# Reshaping a minibinder for a Comamonas DUF6630 protein

The target was a DUF6630 family protein from an unclassified Comamonas.

Target sequence: MAFAQALVPDDAQGLWGEVQQALEHPAQYLDRFAAELANRGMNEPAHVTPWLALVEGLQWRGQNYELDWKLNMDDAIWALQQLKAVQQRALPLQALAGSAALGHDALLEAGDYLRSQGLSLVSIDIESDCYPLSVLETSAVAPLQALAQKVGGKLVVLHN

Starting minibinder sequence: NSPRKFLQYVKGKKFSAEQTKQYMMLVLMLMIYLDQQLMDPNISEEEREELEEMLEEAEEAMEELEEQLEEAEEEEEEEEQ

Co-folded model of the target and the binder:
């Protein structure tokens, strides 16, 4: 319980401690975040990985947002509005309003818009039926994607 | 201060191939987080400089881990032969 402050936004030190705990002490991580992880069916230390801890920690801090694959453009806009990177930049999303795109296609269209702004829409993929969405500087994407592949992670860039 | 202590720990330690990959994943995740923090236009110049310095340290740690991974995989392949 001593580390139950999972929702402290922009806490780089706290996030890092959570990911390190997941790597080195997964049972402690699971106990600490049992309530948050129960919704994912994660109740064994073997289910805990540093990659998952990053995705969860980013989401708890508003830096990542998970969408169901059955999304429409309104859902995508709403998800982007929850991201601190979008909020803090006051990024206008009206260009996407009114689009009839669905599912993956909606994300590709949103990604194209973000690219026009020097940003990329990415999924920090955990091989689920959802999209854990994040936004990165476009110039950072290719190097980070190459590194993710080398370590067995997957960073998926969403654009046409 | 904890991310910098982590990066110093990683740079000073020799890991197995599997551990090296896991620590490379942690460094990669820190780099992703730092990139997201640098996108905030409201951070002070001092905060930006600190984030950029930490990102540079993370990149150096990643380069060292990549070299370590190649060495560890070569050693494991030689032992299997």
């Amino acid at each position: 319980m001593a580390f139950a402050q999972a929702l402290v936004p922009d806490d780089a030190q706290g996030l890092w401690g959570e990911v390190q705990q997941a790597l080195e002490h997964p049972a402690q991580y699971l106990d600490r975040f049992a309530a948050e992880l129960a919704n994912r069916g994660m109740n064994e230390p073997a289910h805990v990985t540093p990659w998952l801890a990053l995705v969860e920690g980013l989401q708890w801090r508003g830096q990542n947002y998970e969408l169901d694959w059955k999304l429409n453009m309104d859902d995508a806009i709403w998800a982007l509005q929850q991201l601190k990177a979008v909020q803090q930049r006051a990024l206008p999303l009206q260009a996407l309003a009114g689009s009839a795109a669905l599912g993956h296609d909606a994300l590709l269209e949103a990604g194209d818009y973000l690219r026009s702004q020097g940003l990329s829409l990415v999924s920090i993929d955990i091989e689920s039926d959802c999209y854990p969405l994040s936004v990165l500087e476009t110039s950072a994407v290719a190097p980070l994607q190459a590194l993710a592949q080398k370590v067995g992670g997957k960073l998926v860039v969403l654009h046409n | 201060n904890s991310p910098r202590k982590f990066l110093q720990y990683v740079k000073g330690k020799k890991f197995s191939a599997e551990q090296t990959k896991q620590y490379m994943m942690l460094v990669l995740m820190l780099m992703i987080y730092l990139d997201q923090q640098l996108m905030d236009p409201n951070i002070s110049e001092e905060e930006r400089e600190e984030l950029e310095e930490m990102l540079e340290e993370a990149e150096e740690a990643m380069e060292e881990l990549e070299e370590q991974l190649e060495e560890a995989e070569e050693e494991e392949e030689e032992e299997e032969q």

All structures and outcomes described here are computed predictions, unverified by experiment.

## The middle of the binder's second helix

The first mutant carried L28I, in the binder's second helix, where the leucine had rested against the target's L144, L147 and A148. Against the starting design, L28I was predicted to win on binding by a wide margin.

The binder shifted on the target, and the isoleucine kept only L147 of those partners. Isoleucine is about as greasy as leucine but branches closer to the backbone. The contacts alone did not explain the gain, which may have come from the new seating as a whole. This mutant became the template, meaning the best design so far and the base for further changes.

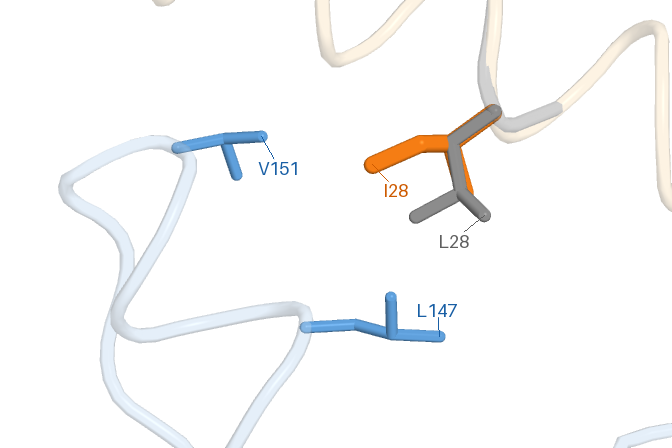
L28I near target L147 and V151, with the old binder laid onto the new pose, the old side chain in gray, the new one in orange and target residues in blue. These views use one predicted model apiece and draw its polar contacts as dashes; only those that persist from model to model count as bonds in the text.

K21Q removed the charge from a second-helix lysine that leaned on target V151. Its modelled binding resembled that of the template. Glutamine still reached V151, while binder M62 picked up target K150 and binder L30 let go of target W16. Either side chain can offer methylene groups to a valine, so the charge probably mattered little. The template kept its lysine.

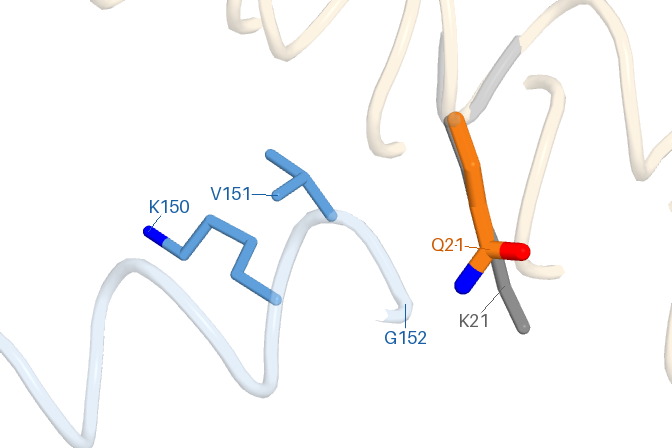
K21Q beside target K150, V151 and G152.

M29W put a tryptophan two turns farther along the helix, where methionine had nestled among target L15, W16 and V19. The predicted effect on binding was severely detrimental. The mutant could not be placed on the target with any confidence, leaving no new contacts to interpret. A rigid double ring plausibly did not fit a space occupied by a slim, flexible chain, and the change was dropped.

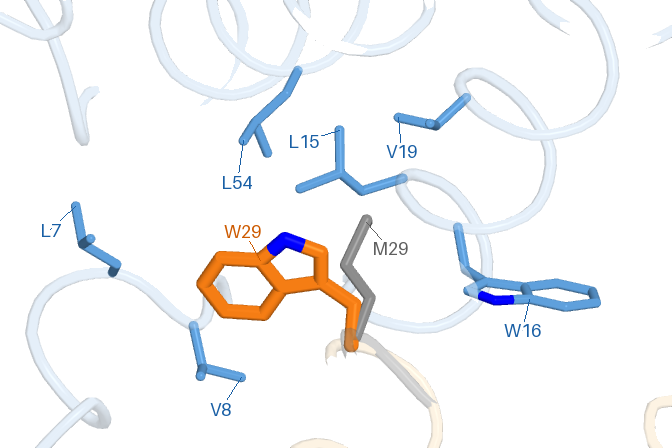
M29W laid onto the template's pose, among target L7, V8, L15, W16, V19 and L54.

L26A trimmed a second-helix leucine that touched target W16, V19, Q20 and L23 and made a backbone hydrogen bond to W16. Modelled in complex with the target, this mutant appeared to be a much stronger binder.

Alanine kept only the hydrogen bond. Elsewhere, binder P3 and F6 in the first helix gained contact with target W16 and Q20, respectively, and binder Q36 hydrogen-bonded to the backbone of target P9, although binder Y23 lost its bond to target E24. The leucine may have acted as a spacer, holding other parts of the binder away. L26A joined the template.

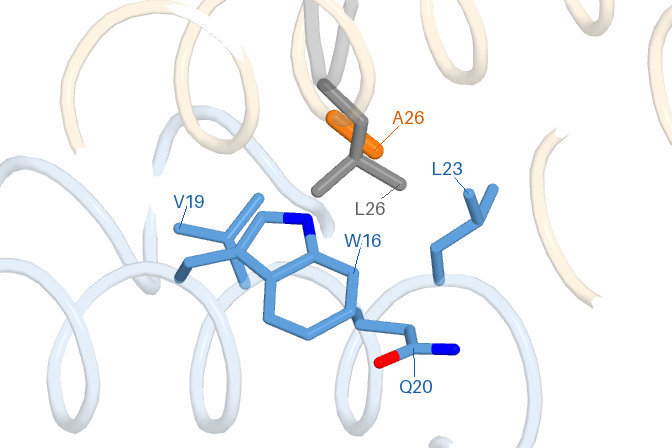
L26A facing target W16, V19, Q20 and L23.

## Side chains across the first and second helices

M24D+Y33T changed two second-helix residues together. The methionine had lain against target K150, and the tyrosine against target A12 and Q13. Against the template, the pair was predicted to lose heavily on binding.

The binder adopted a different pose, in which neither new residue held a lasting contact with the target. Aspartate might look like a natural partner for lysine, but it lacks methionine's long nonpolar surface, and both aspartate and threonine are poor helix formers. Either change could have been responsible, and neither was kept.

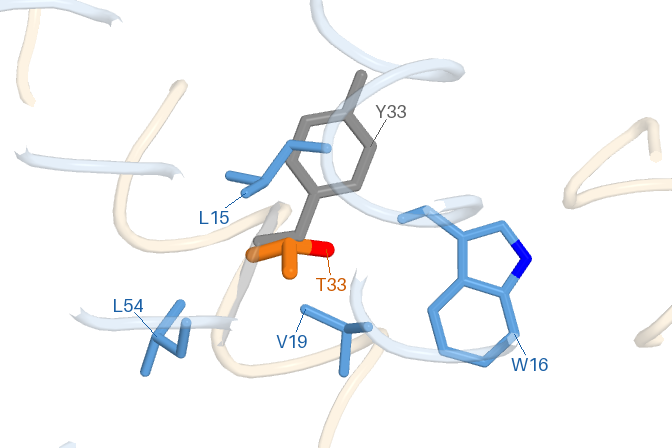
Y33T with target L15, W16, V19 and L54, the old binder laid onto the new pose.

Y9R+M25L paired a change in the first helix with one in the second. Binder Y9 had only grazed target E24, while binder M25 sat among target P50, W51, L54 and V151. The mutant's predicted binding surpassed that of the template.

The arginine formed a salt bridge with target E24, and binder Y23 settled against the same glutamate and regained its hydrogen bond. The leucine exchanged target L54 for V19 and retained the other partners. Charge pairing and a better nonpolar fit were both plausible reasons, but the changes were not tested apart. Both entered the template.

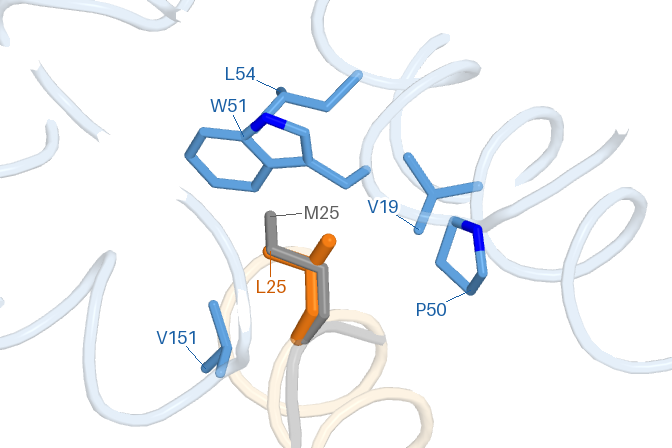
M25L among target V19, P50, W51, L54 and V151.

Y33A stripped the ring from the binder tyrosine lying against target A12 and Q13. The computed verdict was that it made little difference. Alanine touched the same residues, and binder Q36 gained a hydrogen bond to the backbone of target A12.

The ring therefore seemed dispensable. That cast some suspicion on M24D in the earlier pair, without settling the matter, because alanine is not threonine and the template had since changed. The template retained Y33.

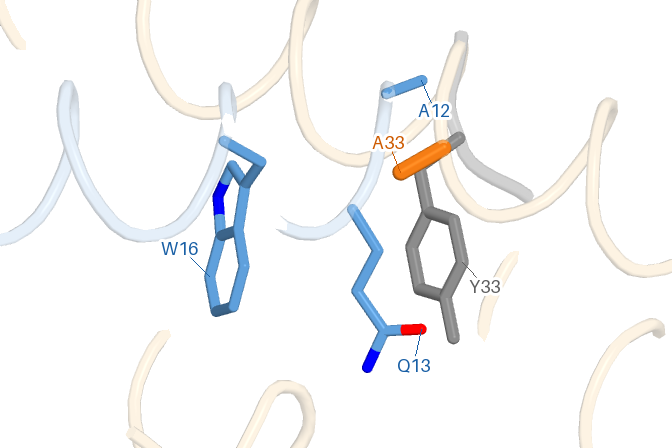
Y33A next to target A12, Q13 and W16.

A26L restored the original leucine where the binder's alanine made just a backbone hydrogen bond to target W16. In the modelled complex, this mutant looked like a weaker binder.

Leucine kept that bond and again touched target W16, V19, Q20 and L23. Binder Q22 and I32 also gained target L23 and M1, respectively, but binder L25 lost target V19 and binder I28 lost target M1. As before, bulk here seemed to interfere with the seating of other residues, however well connected the leucine itself looked. Alanine stayed.

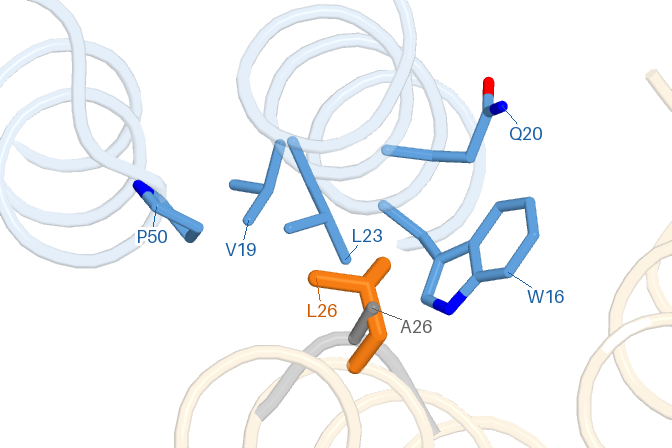
A26L with target W16, V19, Q20, L23 and P50.

L25Q introduced a polar amide where the binder's leucine was surrounded by target V19, P50, W51 and V151. Set against the template, it was expected to lose on binding by a large margin.

Glutamine held on to target W51 and V151 and hydrogen-bonded to the V151 backbone, but the pose shifted. Binder M31 and I32 now met target L144, while binder F6 and Y23 lost packing against target E24. One hydrogen bond probably could not repay the cost of taking an amide out of water and into a site that had accepted methionine and leucine. The change was discarded.

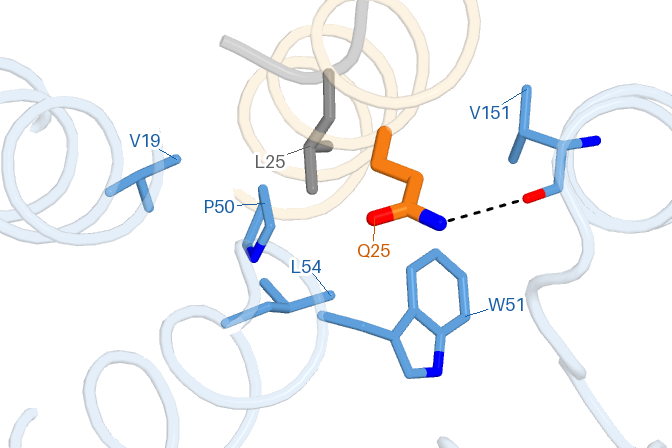
L25Q among target V19, P50, W51, L54 and V151.

## Around the target's W16

F6Y added a hydroxyl to a first-helix phenylalanine that spanned target W16, Q20, L23 and E24. Its computed binding trailed that of the template. Tyrosine lost L23 while keeping the other partners. The hydroxyl's need for room and for a polar environment may have drawn the ring away from that leucine. Phenylalanine remained in the template.

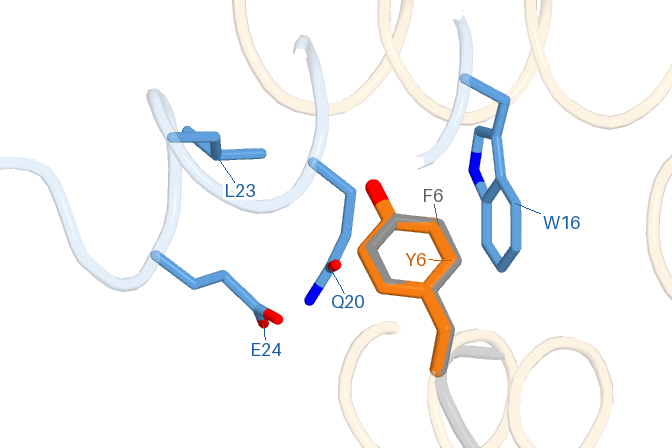
F6Y beside target W16, Q20, L23 and E24.

P3E replaced the proline at the start of the binder's first helix, which rested on target W16. The change was predicted to be inconsequential for binding. Glutamate maintained that contact and added a hydrogen bond to target Q13. Such a bond may be worth little where water competes for both partners, and P3E was not carried forward.

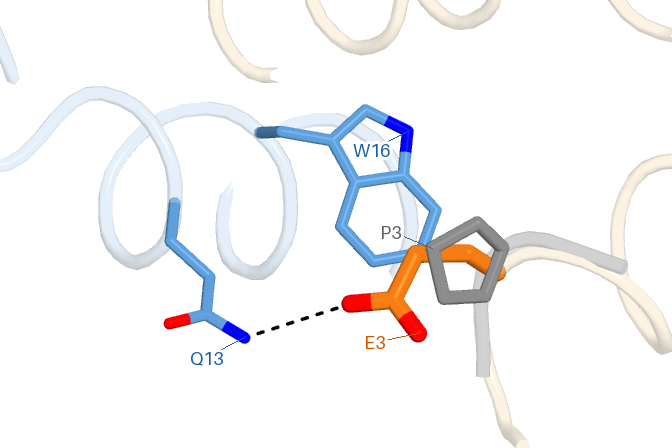
P3E near target Q13 and W16.

M29L altered the second-helix methionine, which by now touched target L15, W16, V19 and L54. Modelled with the target, the mutant seemed no different as a binder. Leucine gave up L15 but reached the rest. Taken with the tryptophan result, this suggested a site that accepted medium-sized nonpolar side chains but had limited room. The template kept methionine.

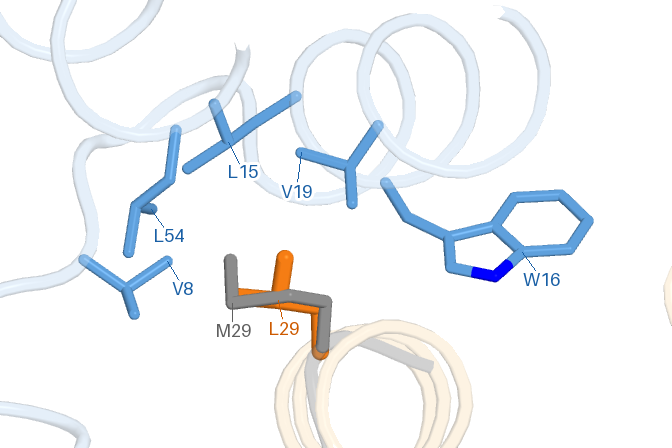
M29L among target V8, L15, W16, V19 and L54.

## Near the N-termini of target and binder

D35E lengthened a second-helix aspartate that only brushed target M1 and Q5. Against the template, the prediction was a tie on binding. Glutamate made fuller contact with M1 and hydrogen-bonded to Q5, but the cost of ordering a longer side chain may have cancelled the benefit. Aspartate was retained.

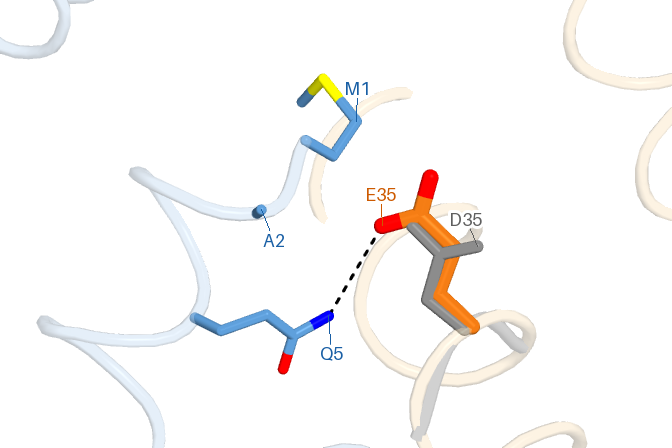
D35E alongside target M1, A2 and Q5.

S2P placed a proline in the binder's opening loop, where serine made glancing contact with target W16. Predicted binding stayed close to the template's. Proline was just as loosely associated with W16, so the position was probably too peripheral for a stiffer backbone to matter. The change was left out.

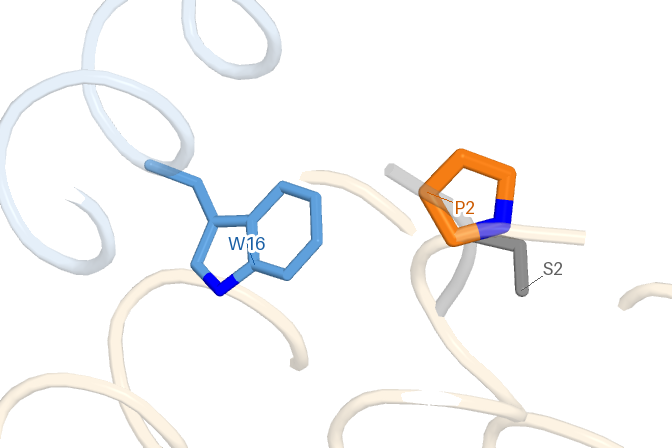
S2P near target W16.

I28M substituted an unbranched chain for the second-helix isoleucine that touched target M1 and L147. The modelled verdict was neutral. Methionine reached the same partners, suggesting that isoleucine's branching was not essential in this template, and leaving its earlier advantage over leucine unexplained. Isoleucine stayed.

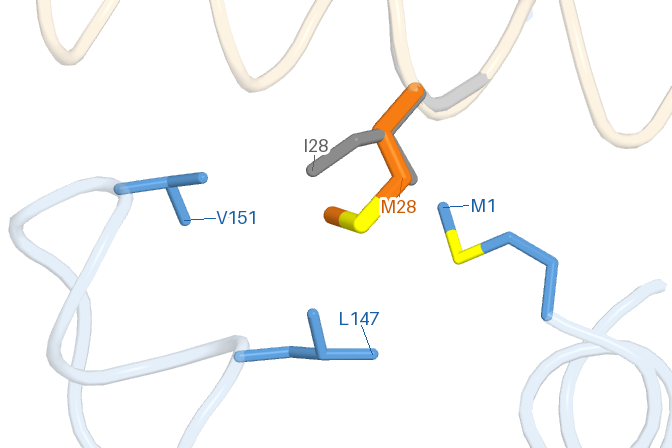
I28M with target M1, L147 and V151.

## The whole interface

The best design overall was Y9R+M25L+L26A+L28I. It was predicted to bind far better than the starting design, and its interface was modelled with confidence.

Final sequence: NSPRKFLQRVKGKKFSAEQTKQYMLAVIMLMIYLDQQLMDPNISEEEREELEEMLEEAEEAMEELEEQLEEAEEEEEEEEQ

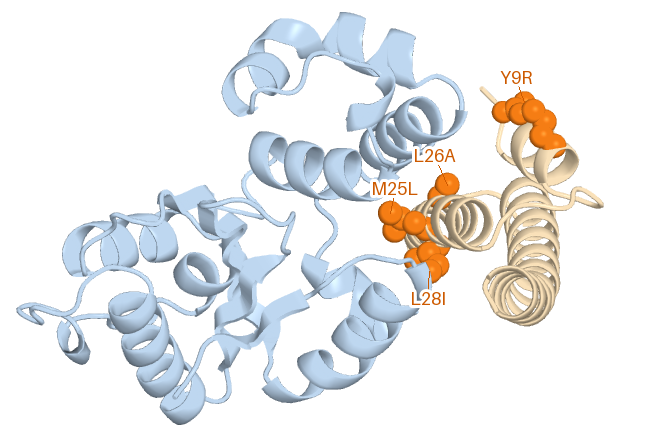
The final complex, with the target in pale blue, the binder in pale orange and the side chains changed by Y9R+M25L+L26A+L28I as orange spheres.

The predictions favored a nonpolar face on the binder's second helix, built from medium-sized side chains. That meant leucine at 25 against target V19, P50, W51 and V151, isoleucine or methionine at 28 against target M1 and L147, and methionine or leucine at 29 against target W16, V19 and L54. Binder position 26 did better small, with alanine preferred to leucine in both directions of the swap.

On the binder's first helix, they favored phenylalanine at 6, lying across target W16, Q20, L23 and E24. Arginine at 9 complemented target E24, though its benefit was seen only together with M25L. Binder positions 2, 3, 21 and 35 tolerated the changes tried, and 33 tolerated alanine.

The changes to avoid in the binder, according to these predictions, were tryptophan at 29, glutamine at 25, leucine at 26, tyrosine at 6 and the M24D+Y33T pair. Extra hydrogen bonds at the edges brought little, while the size and polarity of the side chains facing the target's nonpolar surface mattered much more.